# A minibinder at the helices and loops of a Lentzea leucine rich repeat variant

A tyrosine stood out from one helix of the target, a leucine rich repeat variant from Lentzea, offering both a ring to lean against and a hydroxyl for hydrogen bonding. A 92-residue minibinder was modelled around it. All structures and binding effects here were calculated, and only experiments could confirm them.

Target sequence, possibly one domain of the protein: MQEPEETAAYFRLVCEDEVVHPDVLVAENPATSPVALFRLAAHEERAVRLALAHRADLPAKAYERLLGDSDPEVVRVAARRAHGKRFP

Starting binder: MSEEERRRLRNEIIRLARRVIRRVIRQEGFSSAQIRAGMDLARELWRRYGGDREKFLIALRIHHLRLYAENVKNPELRKRLKRLIELMEEVQ

Folding the sequences together gives this model.
């Protein structure tokens, strides 16, 4: 079975002129699993964590991790997205 | 060749390699094992070259062309891929 979370990221990496950490593309892929998203929230690369913070659909535990991030922009973006979900 | 001319040549070759890769993907496809290997290599190259757009793209494209040249069925395409790799290595 092919891993859908890396397939789209790989094609963006090789077929387009995006020069980003490869895991930014995994973080942006809608098919990336909740387990992978949670793991990426602890990623050493700020750009990966920021890409996660922009998602509308992160698991709550991933948002919690990003809200404690050392980078103030990651925290700000994650907080904005988390607040949108608090008011159904 | 001047430094500016070499830089322009590198960017042209990077774009050419992308077009060739797109054609190979449409004609041959990839296995899941190839995708995983390609992503793992890209992570390694980012660690090495992530702050240098040209070095990162050239290294990544060379690797992918080598992988394709080893696996494509069409011998004429394989020959063209090998020549493109040689050009990219000269401007790297």
């Amino acid at each position: 079975m092919q891993e859908p979370e890396e397939t789209a990221a790989y094609f963006r990496l090789v077929c387009e002129d995006e020069v980003v950490h490869p895991d930014v593309l995994v973080a942006e892929n809608p098919a990336t699993s909740p387990v992978a998203l949670f793991r990426l929230a602890a990623h050493e690369e700020r750009a990966v964590r920021l890409a996660l913070a922009h998602r509308a659909d992160l698991p709550a535990k991933a948002y919690e991790r990003l809200l404690g991030d050392s980078d103030p922009e990651v925290v700000r973006v994650a907080a904005r997205r988390a607040h949108g979900k608090r008011f159904p | 060749m001047s430094e500016e001319e070499r830089r322009r040549l590198r960017n042209e070759i990077i774009r050419l390699a992308r077009r060739v890769i797109r054609r190979v993907i449409r004609q041959e496809g990839f296995s899941s094992a190839q995708i995983r290997a390609g992503m793992d290599l890209a992570r390694e190259l980012w660690r090495r070259y992530g702050g240098d757009r040209e070095k990162f793209l050239i290294a990544l494209r060379i690797h992918h062309l080598r992988l394709y040249a080893e696996n494509v069925k069409n011998p004429e395409l394989r020959k063209r891929l090998k020549r493109l790799i040689e050009l990219m290595e000269e401007v790297q």

That tyrosine was Y10, and it shared a hydrophobic face with the target's F11, L13, V14 and C15. Beyond lay a loop carrying D17 and V19, then P22 and D23 in another helix. The binder covered this site with three helices, reaching Y10 with F30, I35, M39, H64 and Y68. Each trial was made from, and compared with, the best design so far, called the parent sequence.

## The acidic edges and the central tyrosine

Trial 1 combined R18K and G38W and was predicted to destabilize the complex. In the binder's first helix, R18 had rested against the target's C15 and D17 and formed a salt bridge with D17. Lysine kept only the salt bridge. In the second helix, tryptophan covered the target's Y10, which glycine had only grazed, while binder F30 lost touch with that ring. The bulky newcomer may have crowded its neighbor, but neither substitution could be blamed separately.

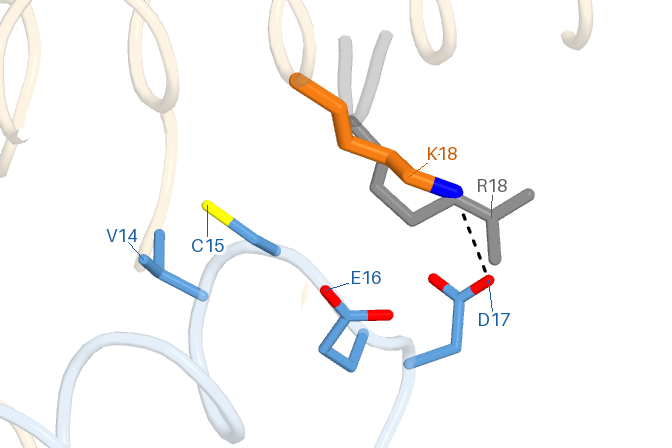
R18K beside target C15 and D17, with the old side chain in gray, the new one in orange and target residues in blue. Dashes in these pictures mark polar contacts in a single prediction; a bond that most other predictions lack is treated as absent in the text.

Trial 2, M39N with L60M, was predicted to destabilize the complex severely. From the binder's second helix, M39 had spanned the target's E6, A9, Y10 and P22. Asparagine still met Y10 and P22 and hydrogen bonded to E6, but no longer reached A9. In the third helix, methionine only brushed the target's L13 and V14, where leucine had sat against L13. The new hydrogen bonding apparently could not repay the loss of hydrophobic cover.

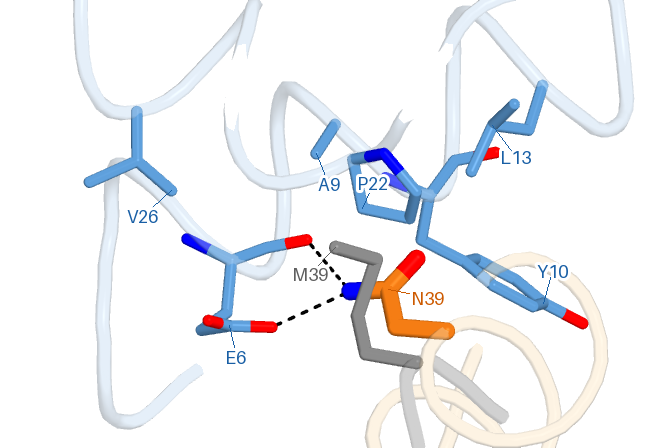
M39N among target E6, A9, Y10 and P22.

In trial 3, R43K alone was predicted to be strongly destabilizing. This second-helix arginine had formed salt bridges with the target's E6 and D23 while lying against P22. Lysine kept D23 and P22 but let go of E6, and the binder's M39 and W46 lost contact with target E6 and P22, respectively. Arginine's broad guanidinium group probably organized this corner better than lysine's compact amine.

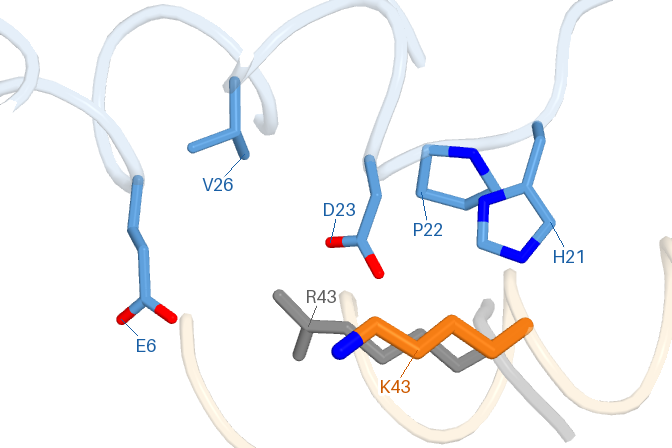
R43K near target E6, P22 and D23.

Trial 4 tried R43N at the same position, and a large destabilization was again predicted. The variant could not be placed reliably on the target, so its contacts were unknown. A short, neutral asparagine would have lacked both the reach and the charge that arginine brought to the target's E6 and D23.

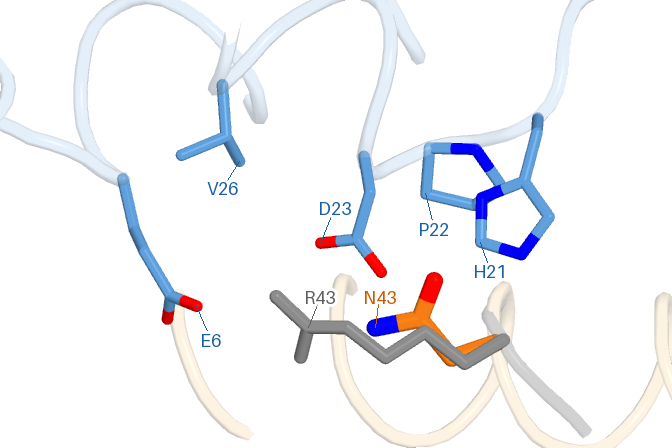
R43N laid onto the parent's pose, with target E6, P22 and D23.

R18P, in trial 5, left the predicted stability essentially unchanged. Proline still touched the target's C15 but gave up the salt bridge with D17, which binder R61 also engaged in this parent. That second partner may have made the loss affordable. The contacts did not explain why a helix tolerated proline here.

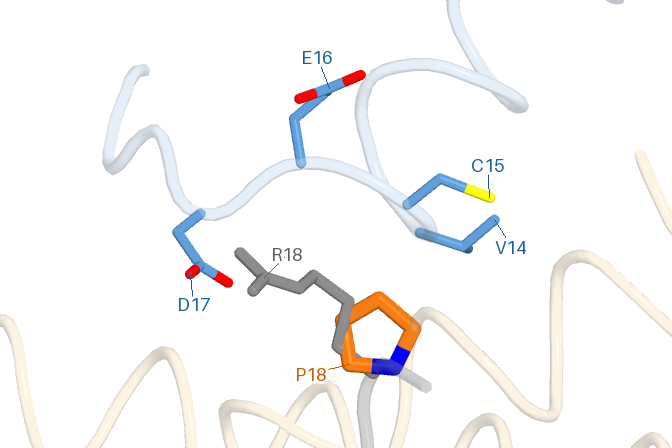
R18P next to target C15 and D17.

Trial 6 paired F30Y with M39Q, which was predicted to destabilize the complex greatly and yielded no trustworthy arrangement of the two proteins. F30, in a binder loop, had lain against the target's Y10 and F11, and M39 had covered the patch between Y10 and P22. Both substitutions brought polar groups to largely nonpolar surfaces, a plausible cost that could not be divided between them.

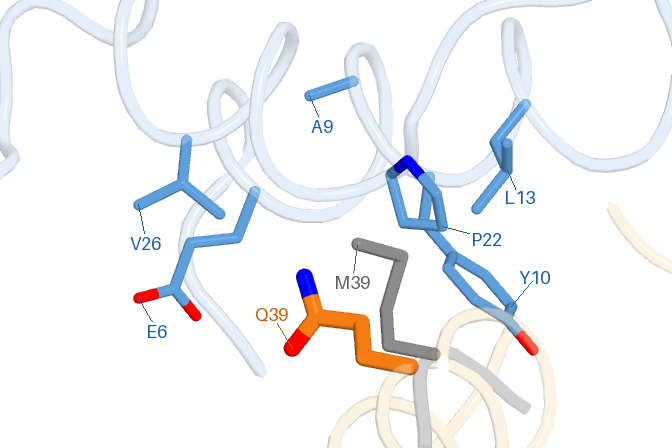
M39Q with target E6, A9, Y10 and P22.

## The hydrophobic face and its borders

Trial 7 introduced I21P and F56Y, with little predicted effect on stability. Proline in the binder's first helix kept isoleucine's contact with the target's V14. In the third helix, the ring at position 56 moved from target L13 to V19. Binder R61 gained a hydrogen bond to the L13 backbone, while binder F30 drew away from target F11. The parent sequence stayed as it was.

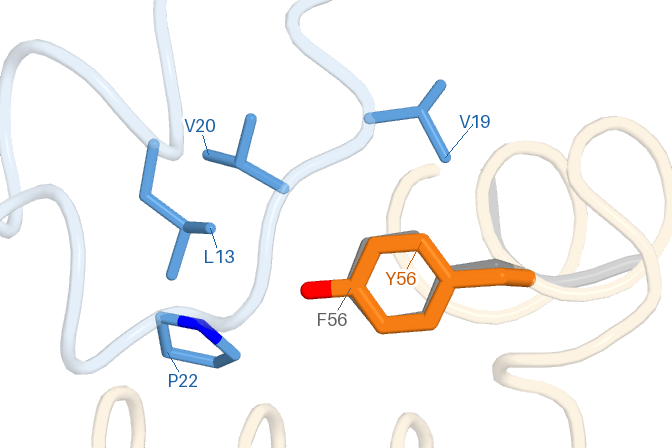
F56Y beside target L13 and V19.

For M39I, trial 8, the complex was predicted to be about as stable as before. Of methionine's partners on the target, isoleucine retained only Y10, though the binder picked up contacts with F11, V19 and the V14 backbone. Hydrophobic character seemed to matter more here than methionine's full reach. Binder R43 also lost its salt bridge with target E6, so that bridge alone was unlikely to explain the result for R43K.

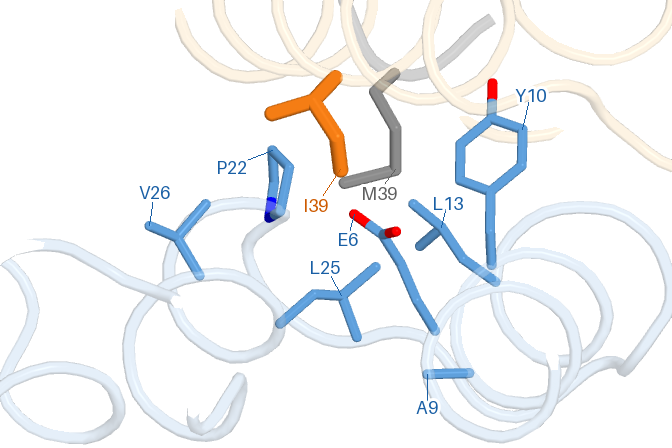
M39I among target E6, A9, Y10 and P22.

Together, I25M and Y68P were predicted to destabilize the complex in trial 9. Methionine in the binder's first helix extended isoleucine's contact with the target's F11 to include Y10. Proline in the third helix, however, erased the hydrogen bond from Y68 to Y10 and made no lasting contact of its own. That loss, or strain in the helix, may have outweighed the added contact, although neither substitution was tested alone.

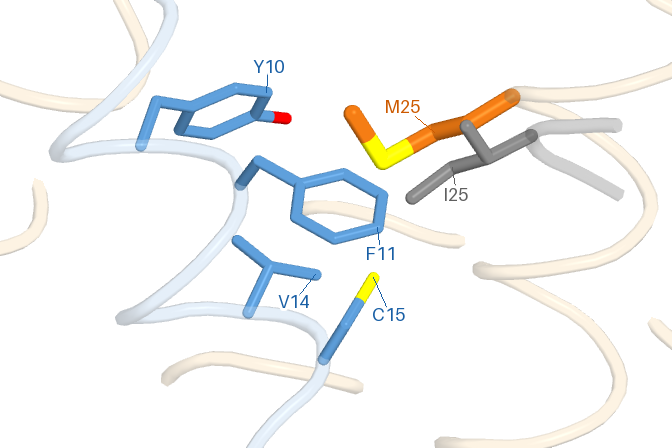
I25M near target Y10 and F11.

Trial 10 brought I25Q and R43P, and the predicted destabilization was large, with no dependable binding geometry. Glutamine replaced a hydrophobic partner of the target's F11. Proline removed the charge facing the target's E6 and D23 and could also have distorted the binder's second helix. The result fitted the other substitutions of R43, but I25Q may have contributed.

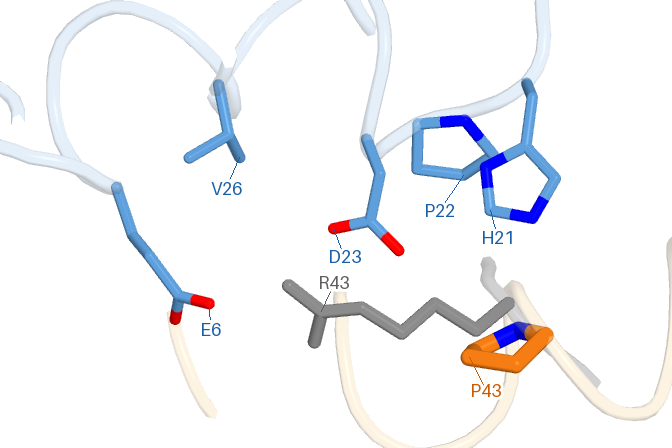
R43P laid onto the parent's pose, with target E6, P22 and D23.

In trial 11, S32L was predicted neither to stabilize nor to destabilize the complex appreciably. Serine, early in the binder's second helix, had made no persistent contact, whereas leucine reached the target's E3. A nonpolar side chain probably had little to gain beside a charged residue so near the end of the chain.

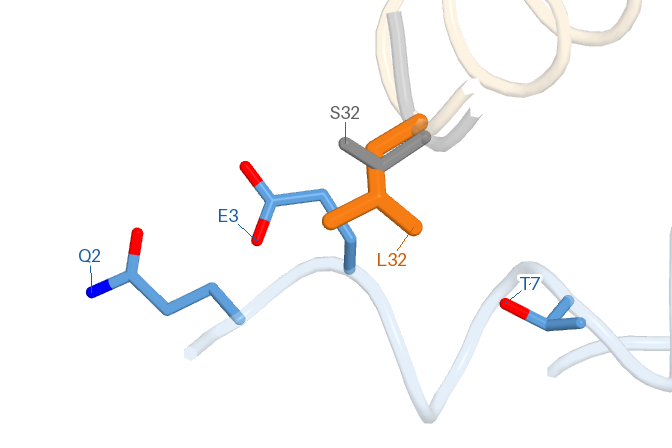
S32L near target Q2, E3 and T7.

## The third helix and the loop opposite

Trial 12 made F56Y by itself, and this was predicted to stabilize the complex. Phenylalanine had rested on the target's L13, while tyrosine lightly skimmed L13, V19, V20 and P22. Elsewhere, binder I35 reached target P4, and binder R61 hydrogen bonded to the backbone of target L13. The gain may have come from a better overall seating, since the tyrosine's own contacts were faint. In hindsight, I21P may have cancelled this benefit in trial 7. F56Y was carried forward into the parent sequence.

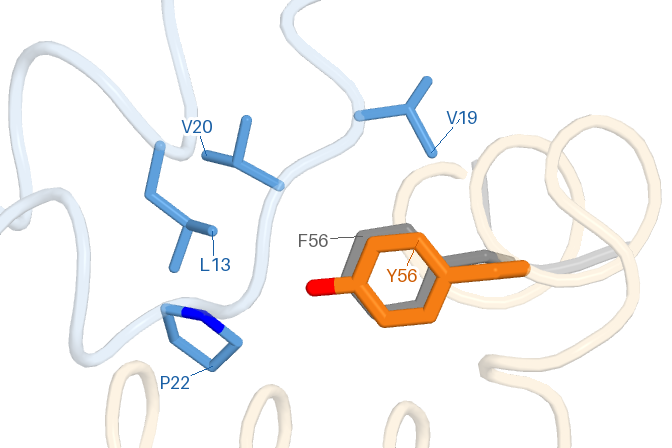
F56Y among target L13, V19, V20 and P22.

With M39K in trial 13, the prediction was for a much less stable complex, and no reliable placement emerged. Lysine resembles methionine in length and flexibility, but it would have carried a charge into the patch formed by the target's A9, Y10 and P22. Even with the target's acidic E6 nearby, the site appeared to favor a nonpolar occupant, as the tolerance of isoleucine had suggested.

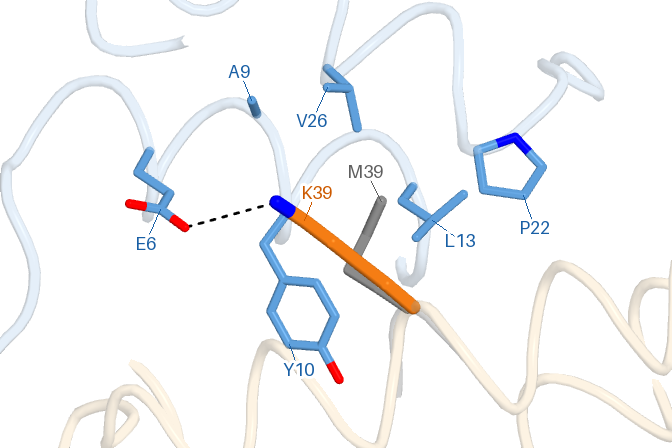
M39K with target E6, A9, Y10 and P22.

R53E reversed a charge in trial 14 and made no real difference to predicted stability. Both side chains, projecting from the binder's third helix, lay against the target's V19. That contact presumably relied on their hydrocarbon stems, leaving the charged tip fairly free to vary.

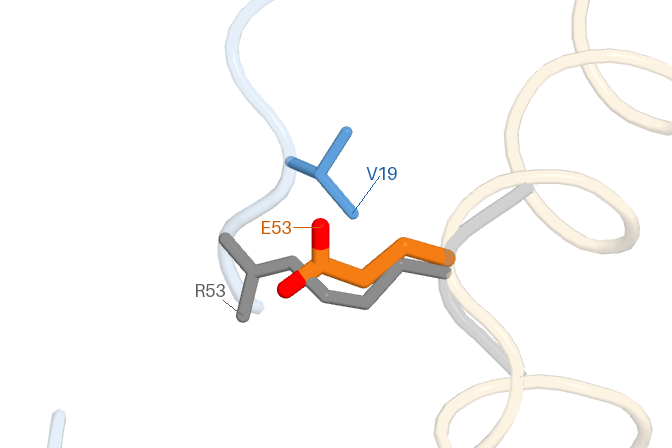
R53E beside target V19.

Trial 15, R61K, was predicted to stabilize the complex. In the parent, this third-helix arginine had formed a salt bridge with the target's D17 and hydrogen bonded to the backbone at L13 and E16. Lysine kept the salt bridge and bonded to the V14 backbone instead. Backbone carbonyls at the end of a helix are often available to a donor, and the one at V14 may have offered better geometry. K61 joined the parent sequence.

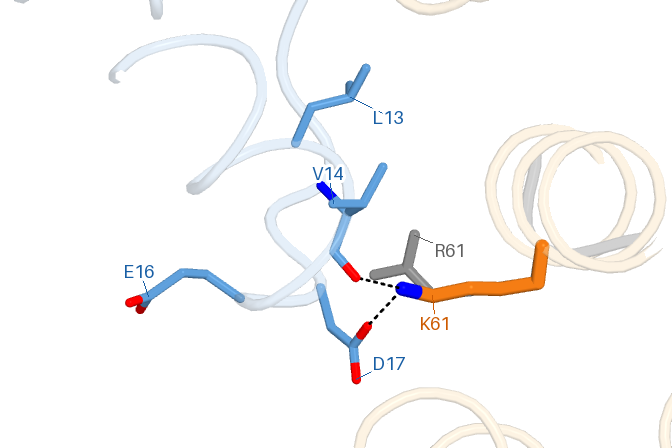
R61K near target L13, V14, E16 and D17.

In trial 16, F30L and K61Y together were predicted to stabilize the complex further. Leucine in the binder's loop preserved phenylalanine's contact with the target's Y10. Tyrosine gave up lysine's salt bridge with target D17, but kept the hydrogen bond to the V14 backbone and laid its ring against V14. Binder I25 also regained target F11, and binder H64 its hydrogen bond to Y10. A closer fit along the target's helix may have outweighed the lost charge pair. Credit belonged to the two substitutions jointly, and both were kept.

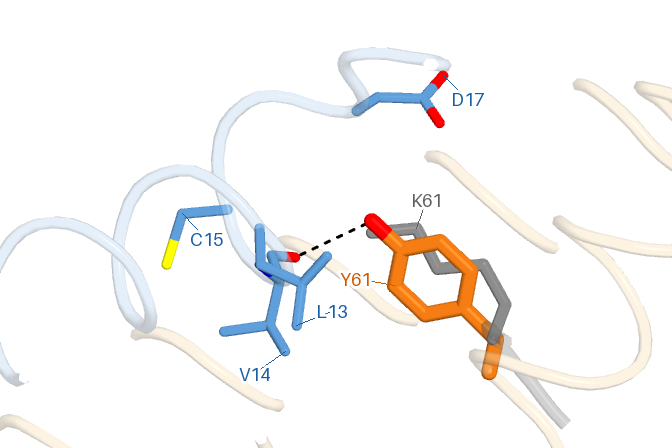
K61Y with target L13, V14, C15 and D17.

## Around the aspartate and valine of the loop

R18Q, in trial 17, was predicted to destabilize the complex sharply. Glutamine stayed against the target's C15 but lost the salt bridge with D17, much as proline had in trial 5. The parent had changed, however. With tyrosine at binder position 61, R18 was left to pair with D17 unaided, which may explain why its charge now seemed to matter.

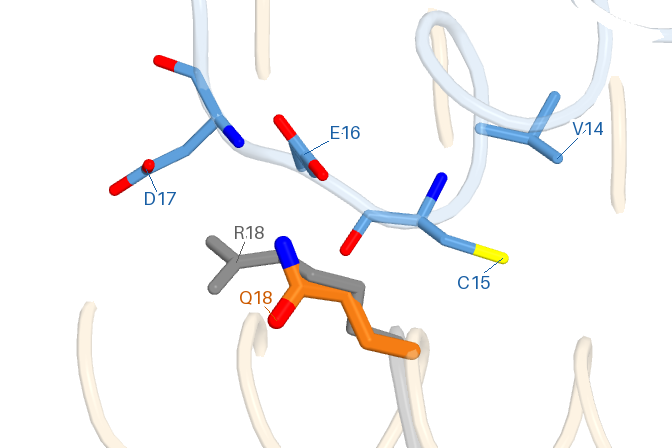
R18Q beside target C15 and D17.

Trial 18 tested L57N, and predicted stability hardly moved. Asparagine in the binder's third helix touched the target's V19 just as leucine had. This position probably lay near enough to the rim for a polar group to remain in contact with water.

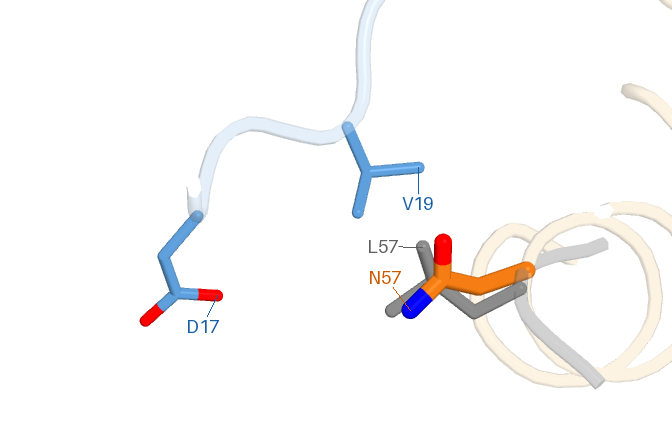
L57N near target D17 and V19.

In trial 19, Y56H was predicted to destabilize the complex heavily. Histidine still met the target's V19, yet farther away the binder's I21 lost target V14, its R22 lost a hydrogen bond to the C15 backbone, and its M39 lost A9. The smaller, more polar ring may have seated the binder less well than phenylalanine or tyrosine, though the local contact did not explain so large an effect.

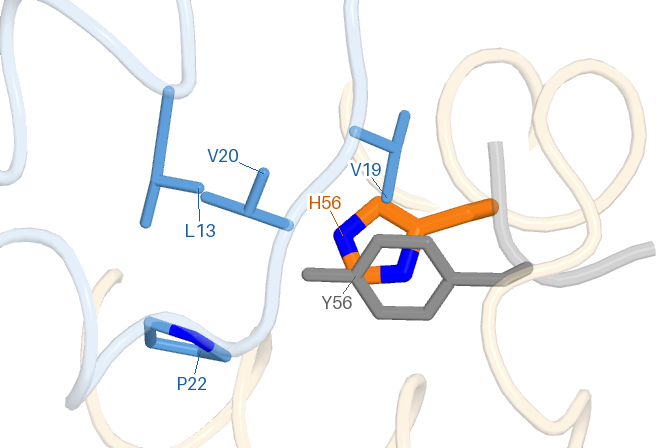
Y56H among target L13, V19, V20 and P22.

## The interface as a whole

The best design was that of trial 16, which differed from the start by F30L, F56Y and R61Y. It was predicted to form a far more stable complex than the starting binder, and its interface was modelled with confidence.

Final binder: MSEEERRRLRNEIIRLARRVIRRVIRQEGLSSAQIRAGMDLARELWRRYGGDREKYLIALYIHHLRLYAENVKNPELRKRLKRLIELMEEVQ

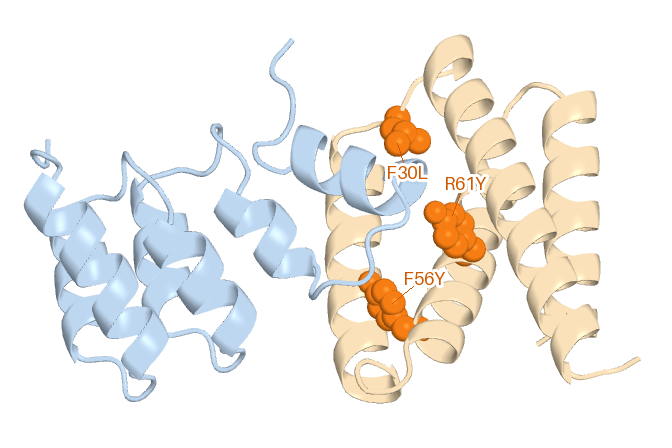
The final complex, with the target in pale blue, the binder in pale orange and side chains that differ from the start as orange spheres.

The predictions favored a hydrophobic cover over the target's Y10, F11 and V14, supplied by binder I21, I25, L30, I35 and M39, with H64 and Y68 hydrogen bonding to Y10. Binder W46 spanned the target from V19 to P22 and L60 met L13, although neither was varied alone. Position 39 favored a nonpolar side chain, methionine or isoleucine, and position 56 did best with tyrosine. At position 61, lysine and then tyrosine, the latter alongside L30, both donated a hydrogen bond to the target's V14 backbone.

At the acidic edges, the predictions favored arginine at binder position 43, facing target E6 and D23, and at position 18 once target D17 had no other charged partner. Positions 32, 53 and 57 accepted the substitutions tried without gain. The changes to avoid were polar or charged residues at 39, histidine at 56, replacement of R43 even by lysine, and leaving the target's D17 without a positive partner.